The target is a RING-type domain-containing protein, possibly just one domain of it. Its binding site consists of two helical stretches and a loop tyrosine.

Target sequence: MLEIRPSCEHCNKALPNASKEAMICTFECTFCRDCVENLLYNICPNCGGNFTIRPIRPKNLVEKYPVSNNVVYKPVNLETHLKKIKKA

Starting minibinder, 89 residues: SMNPEEFMERFKDKFGSFIRYLAYENGMSYEEAAKMFENAFKETGGDPKKFAKKFKEVASKMTKSEIIKELAGKNAKKIEKMADEMMSS

Predicted complex (target, then binder):
């Protein structure tokens, strides 16, 4: 089941279920659109994959299957990330 | 079609993570870094297209990293595109 994490891993911006700003990679690492587009070059710092917009869980299902309480706050070393993607 | 305050608020909304990165690297608050860009915008006479160039200049002086300067240039191009879209609507 898709894990809907509550915040951006880099900047800790709140990303509730209904947010249109949440983006996920194939391993469900969660970042806000601003970080993905303006810092990360649309490349996940953890897996190297791309991002997609996180789907919004329907209201009736989010009550039955609530969002995750898993707060991941792990700011990216931006210089290291950018150097890595330039070599690729 | 657009007032200068609207452009600056959208800029801070869309590029907040980059502003916060520069603030962190310089030991300043987000508010202090955002004000530097607000002042740079005022220096252009509130001209969004001129601000994109000024943004690159200001951001480039806030880092010694060539790769972060390149990112600043990429974001400057996005800001120019945002300015074009807001002025043409």
């Amino acid at each position: 089941m898709l894990e809907i994490r509550p915040s951006c891993e880099h900047c800790n911006k709140a990303l509730p279920n209904a947010s249109k700003e949440a983006m996920i990679c194939t391993f469900e690492c969660t970042f806000c659109r601003d970080c993905v587009e303006n810092l990360l070059y649309n490349i996940c710092p953890n897996c190297g994959g791309n991002f997609t917009i996180r789907p919004i869980r329907p209201k009736n299902l989010v009550e039955k299957y609530p969002v995750s309480n898993n707060v991941v706050y792990k700011p990216v070393n931006l210089e290291t990330h950018l150097k890595k993607i330039k070599k690729a | 079609s657009m007032n200068p305050e609207e452009f600056m608020e959208r800029f801070k909304d869309k590029f907040g993570s980059f502003i916060r990165y520069l603030a962190y690297e310089n030991g300043m608050s987000y508010e202090e870094a955002a004000k530097m860009f607000e002042n740079a915008f005022k220096e252009t006479g509130g001209d969004p297209k001129k601000f994109a160039k000024k943004f690159k200049e200001v951001a480039s002086k806030m880092t010694k990293s060539e790769i972060i300067k390149e990112l600043a240039g990429k974001n400057a191009k996005k800001i120019e595109k945002m300015a074009d879209e807001m002025m043409s609507s």

On the target, one stretch presents Asp34, Cys35, Glu37, Asn38 and Leu39, followed by the loop's Tyr41. The other presents Leu78, Glu79, Leu82, Lys83 and Lys86. The binder meets them mainly with helices 1 and 4.

All structures and changes in binding here are computed, not measured. Each mutant carries substitutions in the binder and is compared with the parent sequence, meaning the best design so far.

## Mutant 1

Q: Tyr24, in helix 1, has no stable target contact. Is the Tyr24Gln mutant predicted to gain or lose affinity?

A: It gains predicted affinity and becomes the parent sequence. Gln24 has no stable target contact either, so its contacts do not explain the gain.

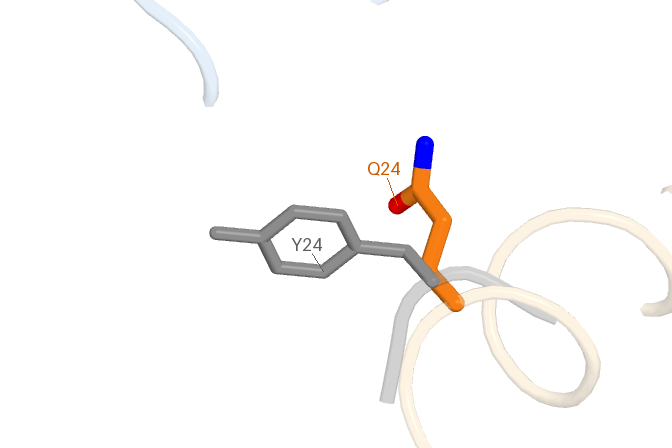
Tyr24Gln, with the old side chain gray and the new one orange; target residues, blue in close-ups, are too distant to appear. These views use one predicted model apiece and draw its polar contacts as dashes; the description keeps to bonds found in a majority of the models.

## Mutant 2

Q: Leu71, in helix 4, rests against the target's Leu39, Tyr41 and Leu82. State whether Leu71Gln is favourable or unfavourable for predicted binding.

A: Strongly unfavourable, and the parent sequence stays. No reliable bound arrangement emerges. A polar amide is probably a poor replacement for leucine in a hydrophobic patch that spans both halves of the site.

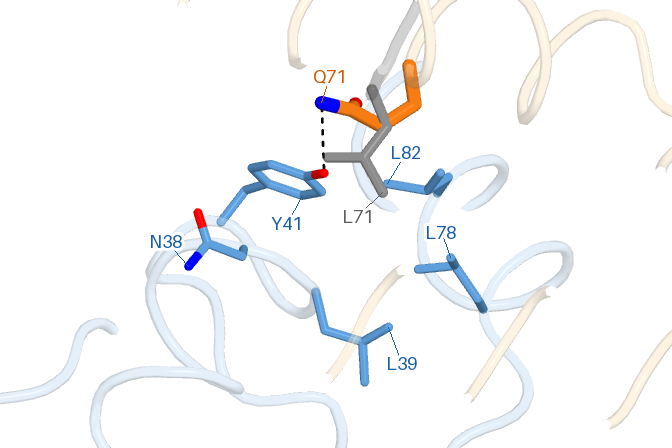
Leu71Gln with target residues Asn38, Leu39, Tyr41, Leu78 and Leu82.

## Mutant 3

Q: Lys14, in helix 1, hydrogen-bonds through its backbone to the target's Asn38. Does Lys14Ser sacrifice binding strength?

A: No, predicted strength is preserved, though the substitution is not kept. Ser14 makes the same bond, which plausibly survives because it does not use the side chain.

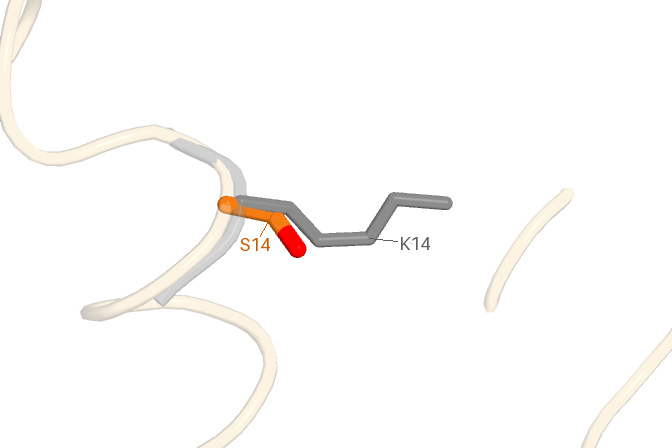
Lys14Ser, with no target residue near enough to draw.

## Mutant 4

Q: Ser17, in helix 1, hydrogen-bonds to the target's Asp34 through both backbone and side chain, and touches Cys35 and Leu39. In binder helix 4, Lys74 lies against target Tyr41, and Asn75 bonds to the backbone of target Asn38. Does Ser17Lys/Lys74Val/Asn75Thr gain or lose affinity?

A: It loses a great deal of predicted affinity and is discarded. The complex cannot be modelled with confidence. A long lysine may not fit where the small serine sits, but any of the substitutions could contribute.

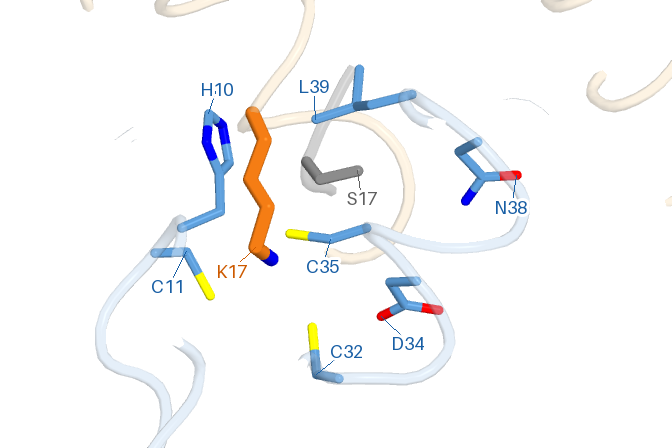
Ser17Lys among target residues including Asp34, Cys35, Asn38 and Leu39.

## Mutant 5

Q: Asp13, in helix 1, grazes the target's Asp34. In helix 4, Ile67 meets target Leu82, Lys83 and Lys86, while Leu71 meets target Leu39, Tyr41 and Leu82. Is Asp13Glu/Ile67Met/Leu71Gln favourable or unfavourable?

A: Very unfavourable for predicted binding, so it is dropped. The binder's placement is uncertain. Leu71Gln alone does similar damage and is probably sufficient here, which leaves the other substitutions unjudged.

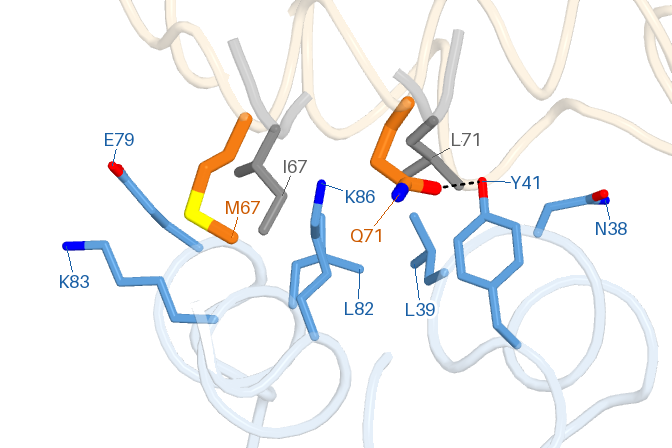
Leu71Gln and Ile67Met with target residues including Leu39, Tyr41, Leu82, Lys83 and Lys86.

## Mutant 6

Q: Lys14 bonds through its backbone to target Asn38, Ile67 touches target Leu82, Lys83 and Lys86, and Glu70, also in helix 4, forms a salt bridge with that Lys86. Does Lys14Tyr/Ile67Trp/Glu70Asp sacrifice binding strength?

A: Yes, predicted strength is sacrificed, and the parent sequence stands. Tyr14 keeps the backbone bond, touches target Arg33 and hydrogen-bonds to target Glu37. Trp67 adds a contact with target Glu79, while binder Ile68 loses its own. Asp70 gives up the salt bridge and only brushes target Tyr41. The shorter acid may be unable to reach the lysine, and the added aromatic contacts apparently do not compensate, although no single cause is isolated.

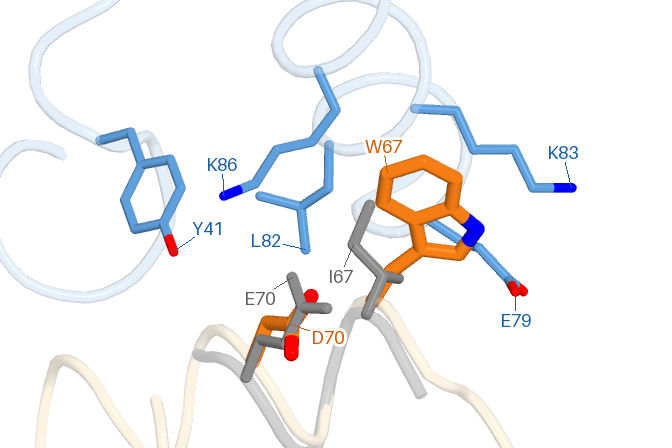
Ile67Trp and Glu70Asp with target residues Tyr41, Glu79, Leu82, Lys83 and Lys86.

## Mutant 7

Q: Gly16, in helix 1, bonds through its backbone to target Asp34. Ser65, in a loop, hydrogen-bonds to target Glu79, and Ile68, in helix 4, sits against target Leu78 and Glu79. Does Gly16Asn/Ser65Asp/Ile68His gain or lose affinity?

A: Predicted affinity falls sharply, and the mutant is rejected. With no dependable model of the complex, the reasons are tentative. Asp65 could repel the target's Glu79, histidine could disturb the nonpolar packing, and asparagine could crowd the space glycine leaves free.

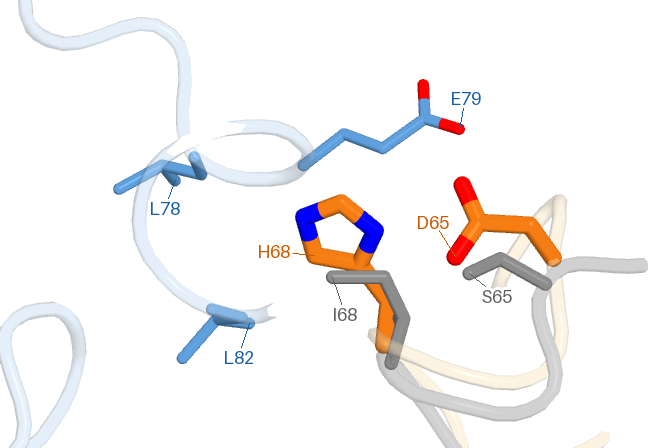
Ile68His and Ser65Asp with target residues Leu78, Glu79 and Leu82.

## Mutant 8

Q: Asn75 hydrogen-bonds to the backbone of target Asn38, whereas Lys56 (helix 3) and Ser88 (helix 4) lack lasting target contacts. State whether Lys56Ala/Asn75Leu/Ser88Asn is favourable or unfavourable.

A: Unfavourable for modelled binding, and it is not kept. Leu75 touches target Asn38, but its side chain cannot hydrogen-bond. Helix 1 also suffers: Gly16 loses its bond to target Asp34, and Ser17 loses contact with target Cys35 and Leu39. Asn75 may help seat the whole binder, though it is not changed alone.

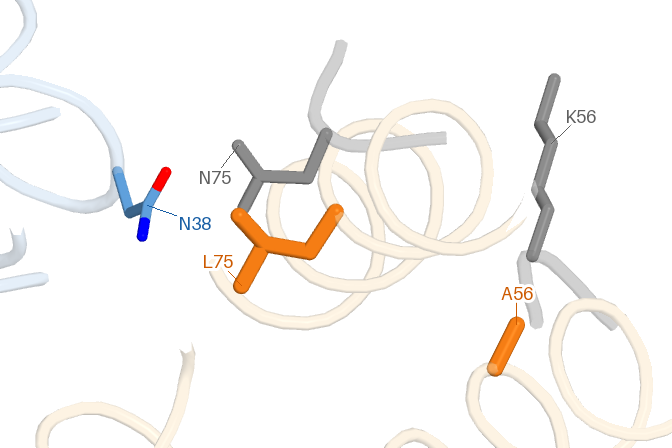
Asn75Leu and Lys56Ala with target residue Asn38.

## Mutant 9

Q: In helix 1, Asp13 skims target Asp34 and Arg20 has no regular target partner. Ile67 lies against target Leu82, Lys83 and Lys86. Does Asp13Ser/Arg20Asn/Ile67Leu sacrifice binding strength?

A: No, predicted strength improves, and all three substitutions enter the parent sequence. Ser13 still skims target Asp34, Asn20 has no partner, and Leu67 retains target Leu82 and Lys83 but not Lys86. Removing a negative charge near the target's aspartate may help, or leucine may fit better; the effects cannot be separated.

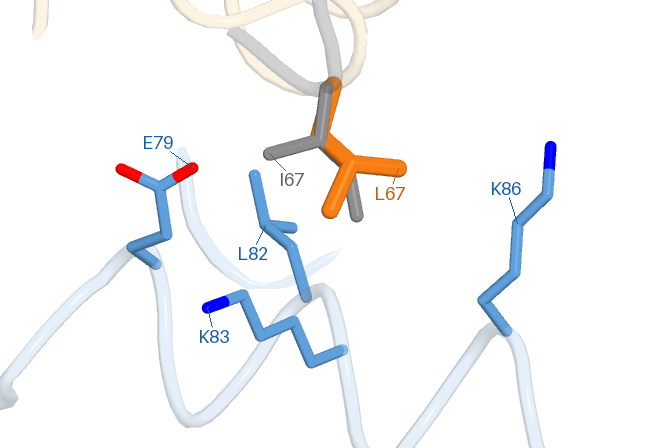
Ile67Leu with target residues Glu79, Leu82, Lys83 and Lys86.

## Mutant 10

Q: Glu25, in helix 1, makes no persistent target contact. Does the Glu25Gln mutant gain or lose affinity?

A: Neither; predicted affinity is about unchanged, and Glu25 stays. Glutamine also makes no such contact, suggesting that this charge matters little.

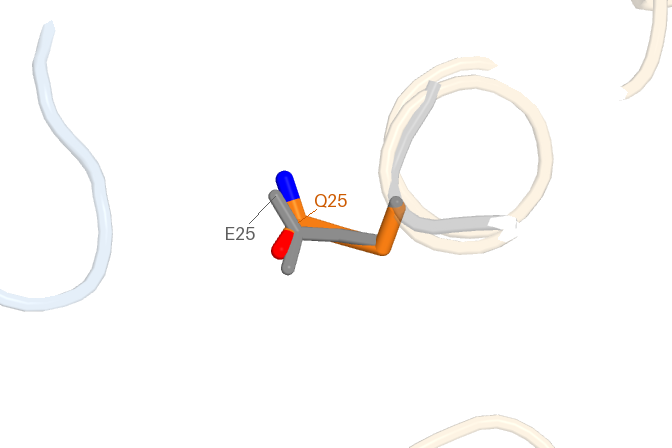
Glu25Gln, with no target residue close enough to show.

## Mutant 11

Q: Lys64, in a loop, does not consistently touch the target. State whether Lys64Ser is favourable or unfavourable for binding.

A: Neither; it looks neutral in the prediction and is not adopted. Ser64 is equally uninvolved, so this position seems tolerant despite adjoining the binder's interface residue Ser65.

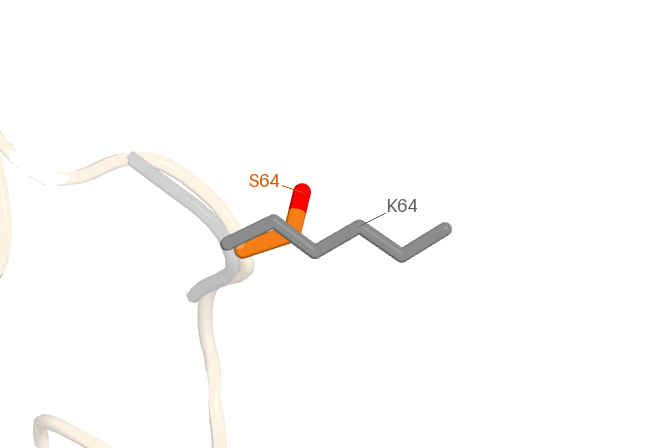
Lys64Ser, with no target residue within drawing distance.

## Mutant 12

Q: Glu5 (helix 1), Ala33 (helix 2) and Gly73 (helix 4) have no stable target contacts. Does Glu5Lys/Ala33Val/Gly73Ala sacrifice binding strength?

A: No, computed strength is roughly preserved, and the parent sequence stays. The new residues do not engage the target either, consistent with the small effect.

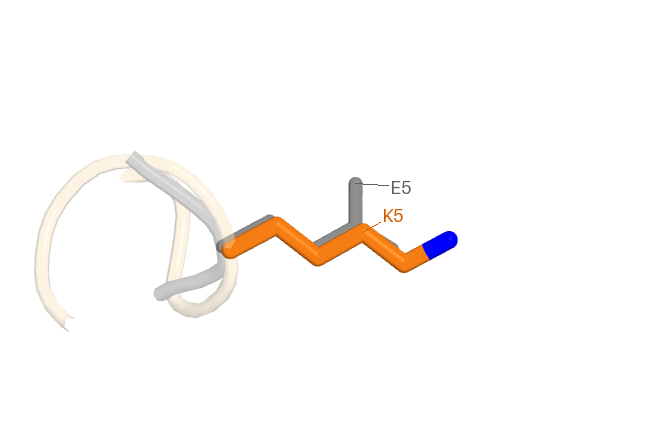
Glu5Lys, with no target residue near enough to appear.

## Mutant 13

Q: Phe51, in helix 3, has no lasting contact with the target. Does the Phe51Ile mutant gain or lose affinity?

A: Neither; expected affinity is much the same, and the mutant is set aside. Ile51 likewise makes no contact, and one hydrophobic residue apparently substitutes adequately for another.

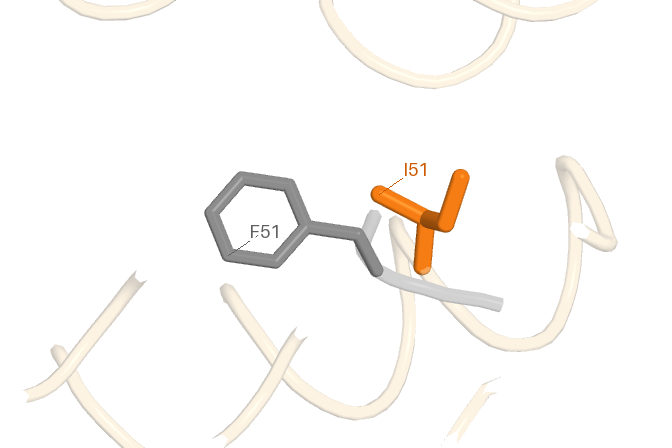
Phe51Ile, with the target too far away to draw.

## Mutant 14

Q: Lys14 and Asn75 both hydrogen-bond with target Asn38, which Asn75 also leans against. Lys78, in binder helix 4, bonds to that Asn38 and to the backbone of target Glu37. Is Lys14Tyr/Asn75Gln/Lys78Gln favourable or unfavourable?

A: Highly unfavourable for predicted binding, and it is discarded. No trustworthy complex is obtained. Glutamine is longer than asparagine and lacks lysine's charge, so these polar swaps may still break the hydrogen-bond network. Tyr14, also present in mutant 6, could share the blame.

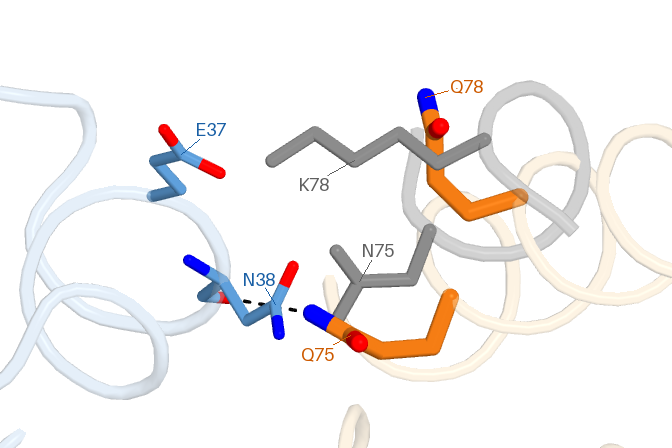
Asn75Gln and Lys78Gln with target residues Glu37 and Asn38.

## Mutant 15

Q: Lys14 makes its backbone bond to target Asn38, Glu70 pairs with target Lys86, and Lys74 rests on target Tyr41. Does Lys14Val/Glu70Ala/Lys74Ile sacrifice binding strength?

A: Yes, much predicted strength is sacrificed, and the parent sequence stays. Val14 and Ile74 preserve their predecessors' contacts, but Ala70 loses the salt bridge, and binder Leu71 comes away from target Leu39 and Tyr41. Those losses are a likely explanation. Both mutants lacking Glu70 fare worse, though both also change other positions.

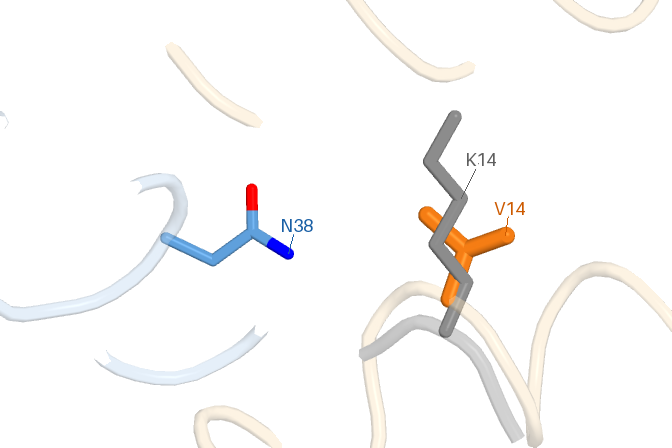
Lys14Val with target residue Asn38.

## Mutant 16

Q: Lys53, in helix 3, has no regular partner on the target. Does the Lys53Glu mutant gain or lose affinity?

A: Neither; modelled affinity is essentially unchanged, and Lys53 stays. Glu53 finds no partner either, which is probably why a charge reversal is tolerated.

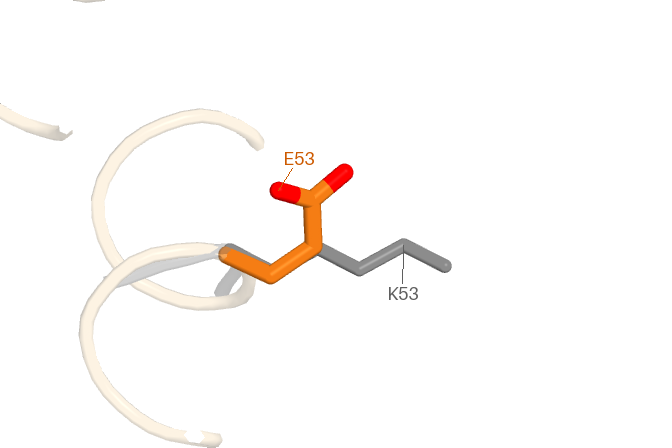
Lys53Glu, with no target residue close enough to include.

## Mutant 17

Q: In helix 1, Lys14 bonds to target Asn38 and Phe15 presses against it. Leu71 now contacts target Leu39 and Tyr41. State whether Lys14Glu/Phe15Val/Leu71Asn is favourable or unfavourable.

A: Severely unfavourable for predicted binding, and it is dropped. The binder cannot be placed reliably. Asn71 puts an amide in the hydrophobic patch, as Gln71 does, making it the leading suspect. Losing the Phe15 ring or adding an acid at position 14 may also hurt.

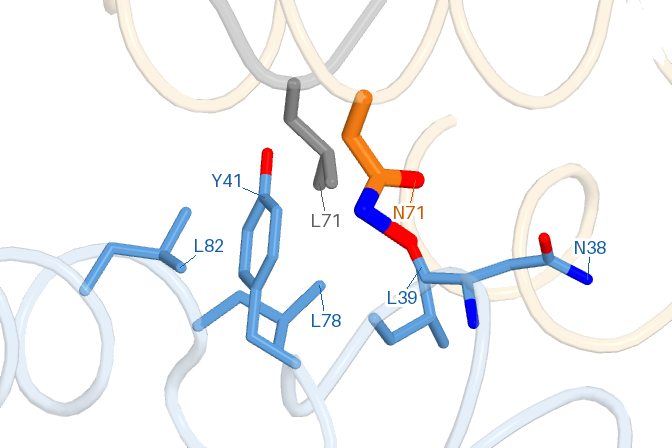
Leu71Asn with target residues Asn38, Leu39, Tyr41, Leu78 and Leu82.

## Mutant 18

Q: Glu6 (helix 1), Phe51 (helix 3) and Gly73 (helix 4) make no persistent target contacts. Does Glu6Ala/Phe51Ile/Gly73Ala sacrifice binding strength?

A: No, predicted strength improves, and all three are kept. None of the new residues engages the target, so contacts do not explain the gain. Alanine favours helices and might steady the fold. Phe51Ile is neutral alone and Gly73Ala appears in a neutral mutant, which points to Glu6Ala or the combination without proving either.

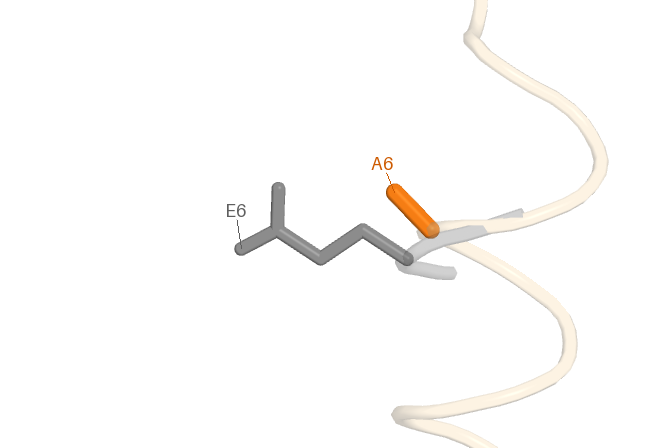
Glu6Ala, with no target residue near enough to show.

## What the target wants

The best design overall carries Glu6Ala/Asp13Ser/Arg20Asn/Tyr24Gln/Phe51Ile/Ile67Leu/Gly73Ala. It is predicted to bind far better than the starting design, with a confidently modelled interface.

Final sequence: SMNPEAFMERFKSKFGSFINYLAQENGMSYEEAAKMFENAFKETGGDPKKIAKKFKEVASKMTKSELIKELAAKNAKKIEKMADEMMSS

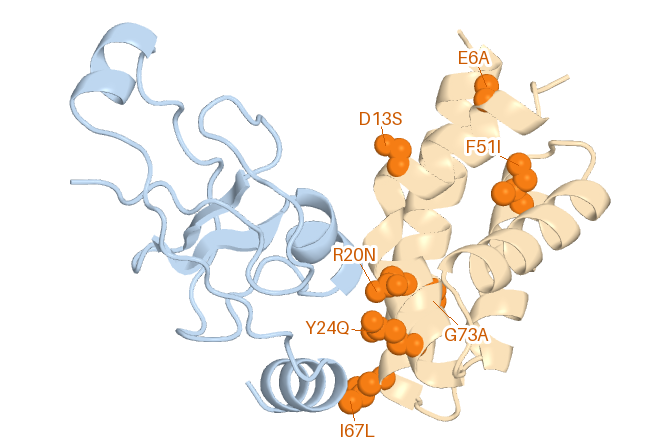
The whole final complex, with the target pale blue, the binder pale orange and side chains that differ from the start as orange spheres.

The predictions favour a hydrophobic centre. Binder Leu71 covers target Leu39 and Tyr41, and is the only interface position shown to matter by a lone substitution. Aliphatic Leu67 and Ile68 meet the target's Leu78 to Lys83 stretch, while the binder's aromatic Phe15, Phe18 and Tyr21 meet target Asn38, Leu39 and Leu78, respectively. Phe18 and Tyr21 are never varied.

Around that centre, the predictions favour polar groups of the original size and charge, although this evidence comes from combined substitutions. Small Gly16 and Ser17 bond to target Asp34, Ser65 to target Glu79, and Glu70 to target Lys86. Binder Lys74, Asn75 and Lys78 supply hydrogen bonds around target Glu37 and Asn38. Binder position 14 bonds through its backbone and accepts serine.

The changes to avoid are an amide at position 71 and, less certainly, bulk at 16 or 17, an acid at 65, a shorter side chain at 70, or replacement of Asn75 or Lys78. The predicted gains come from mutants that leave this interface nearly intact and mostly alter residues outside it.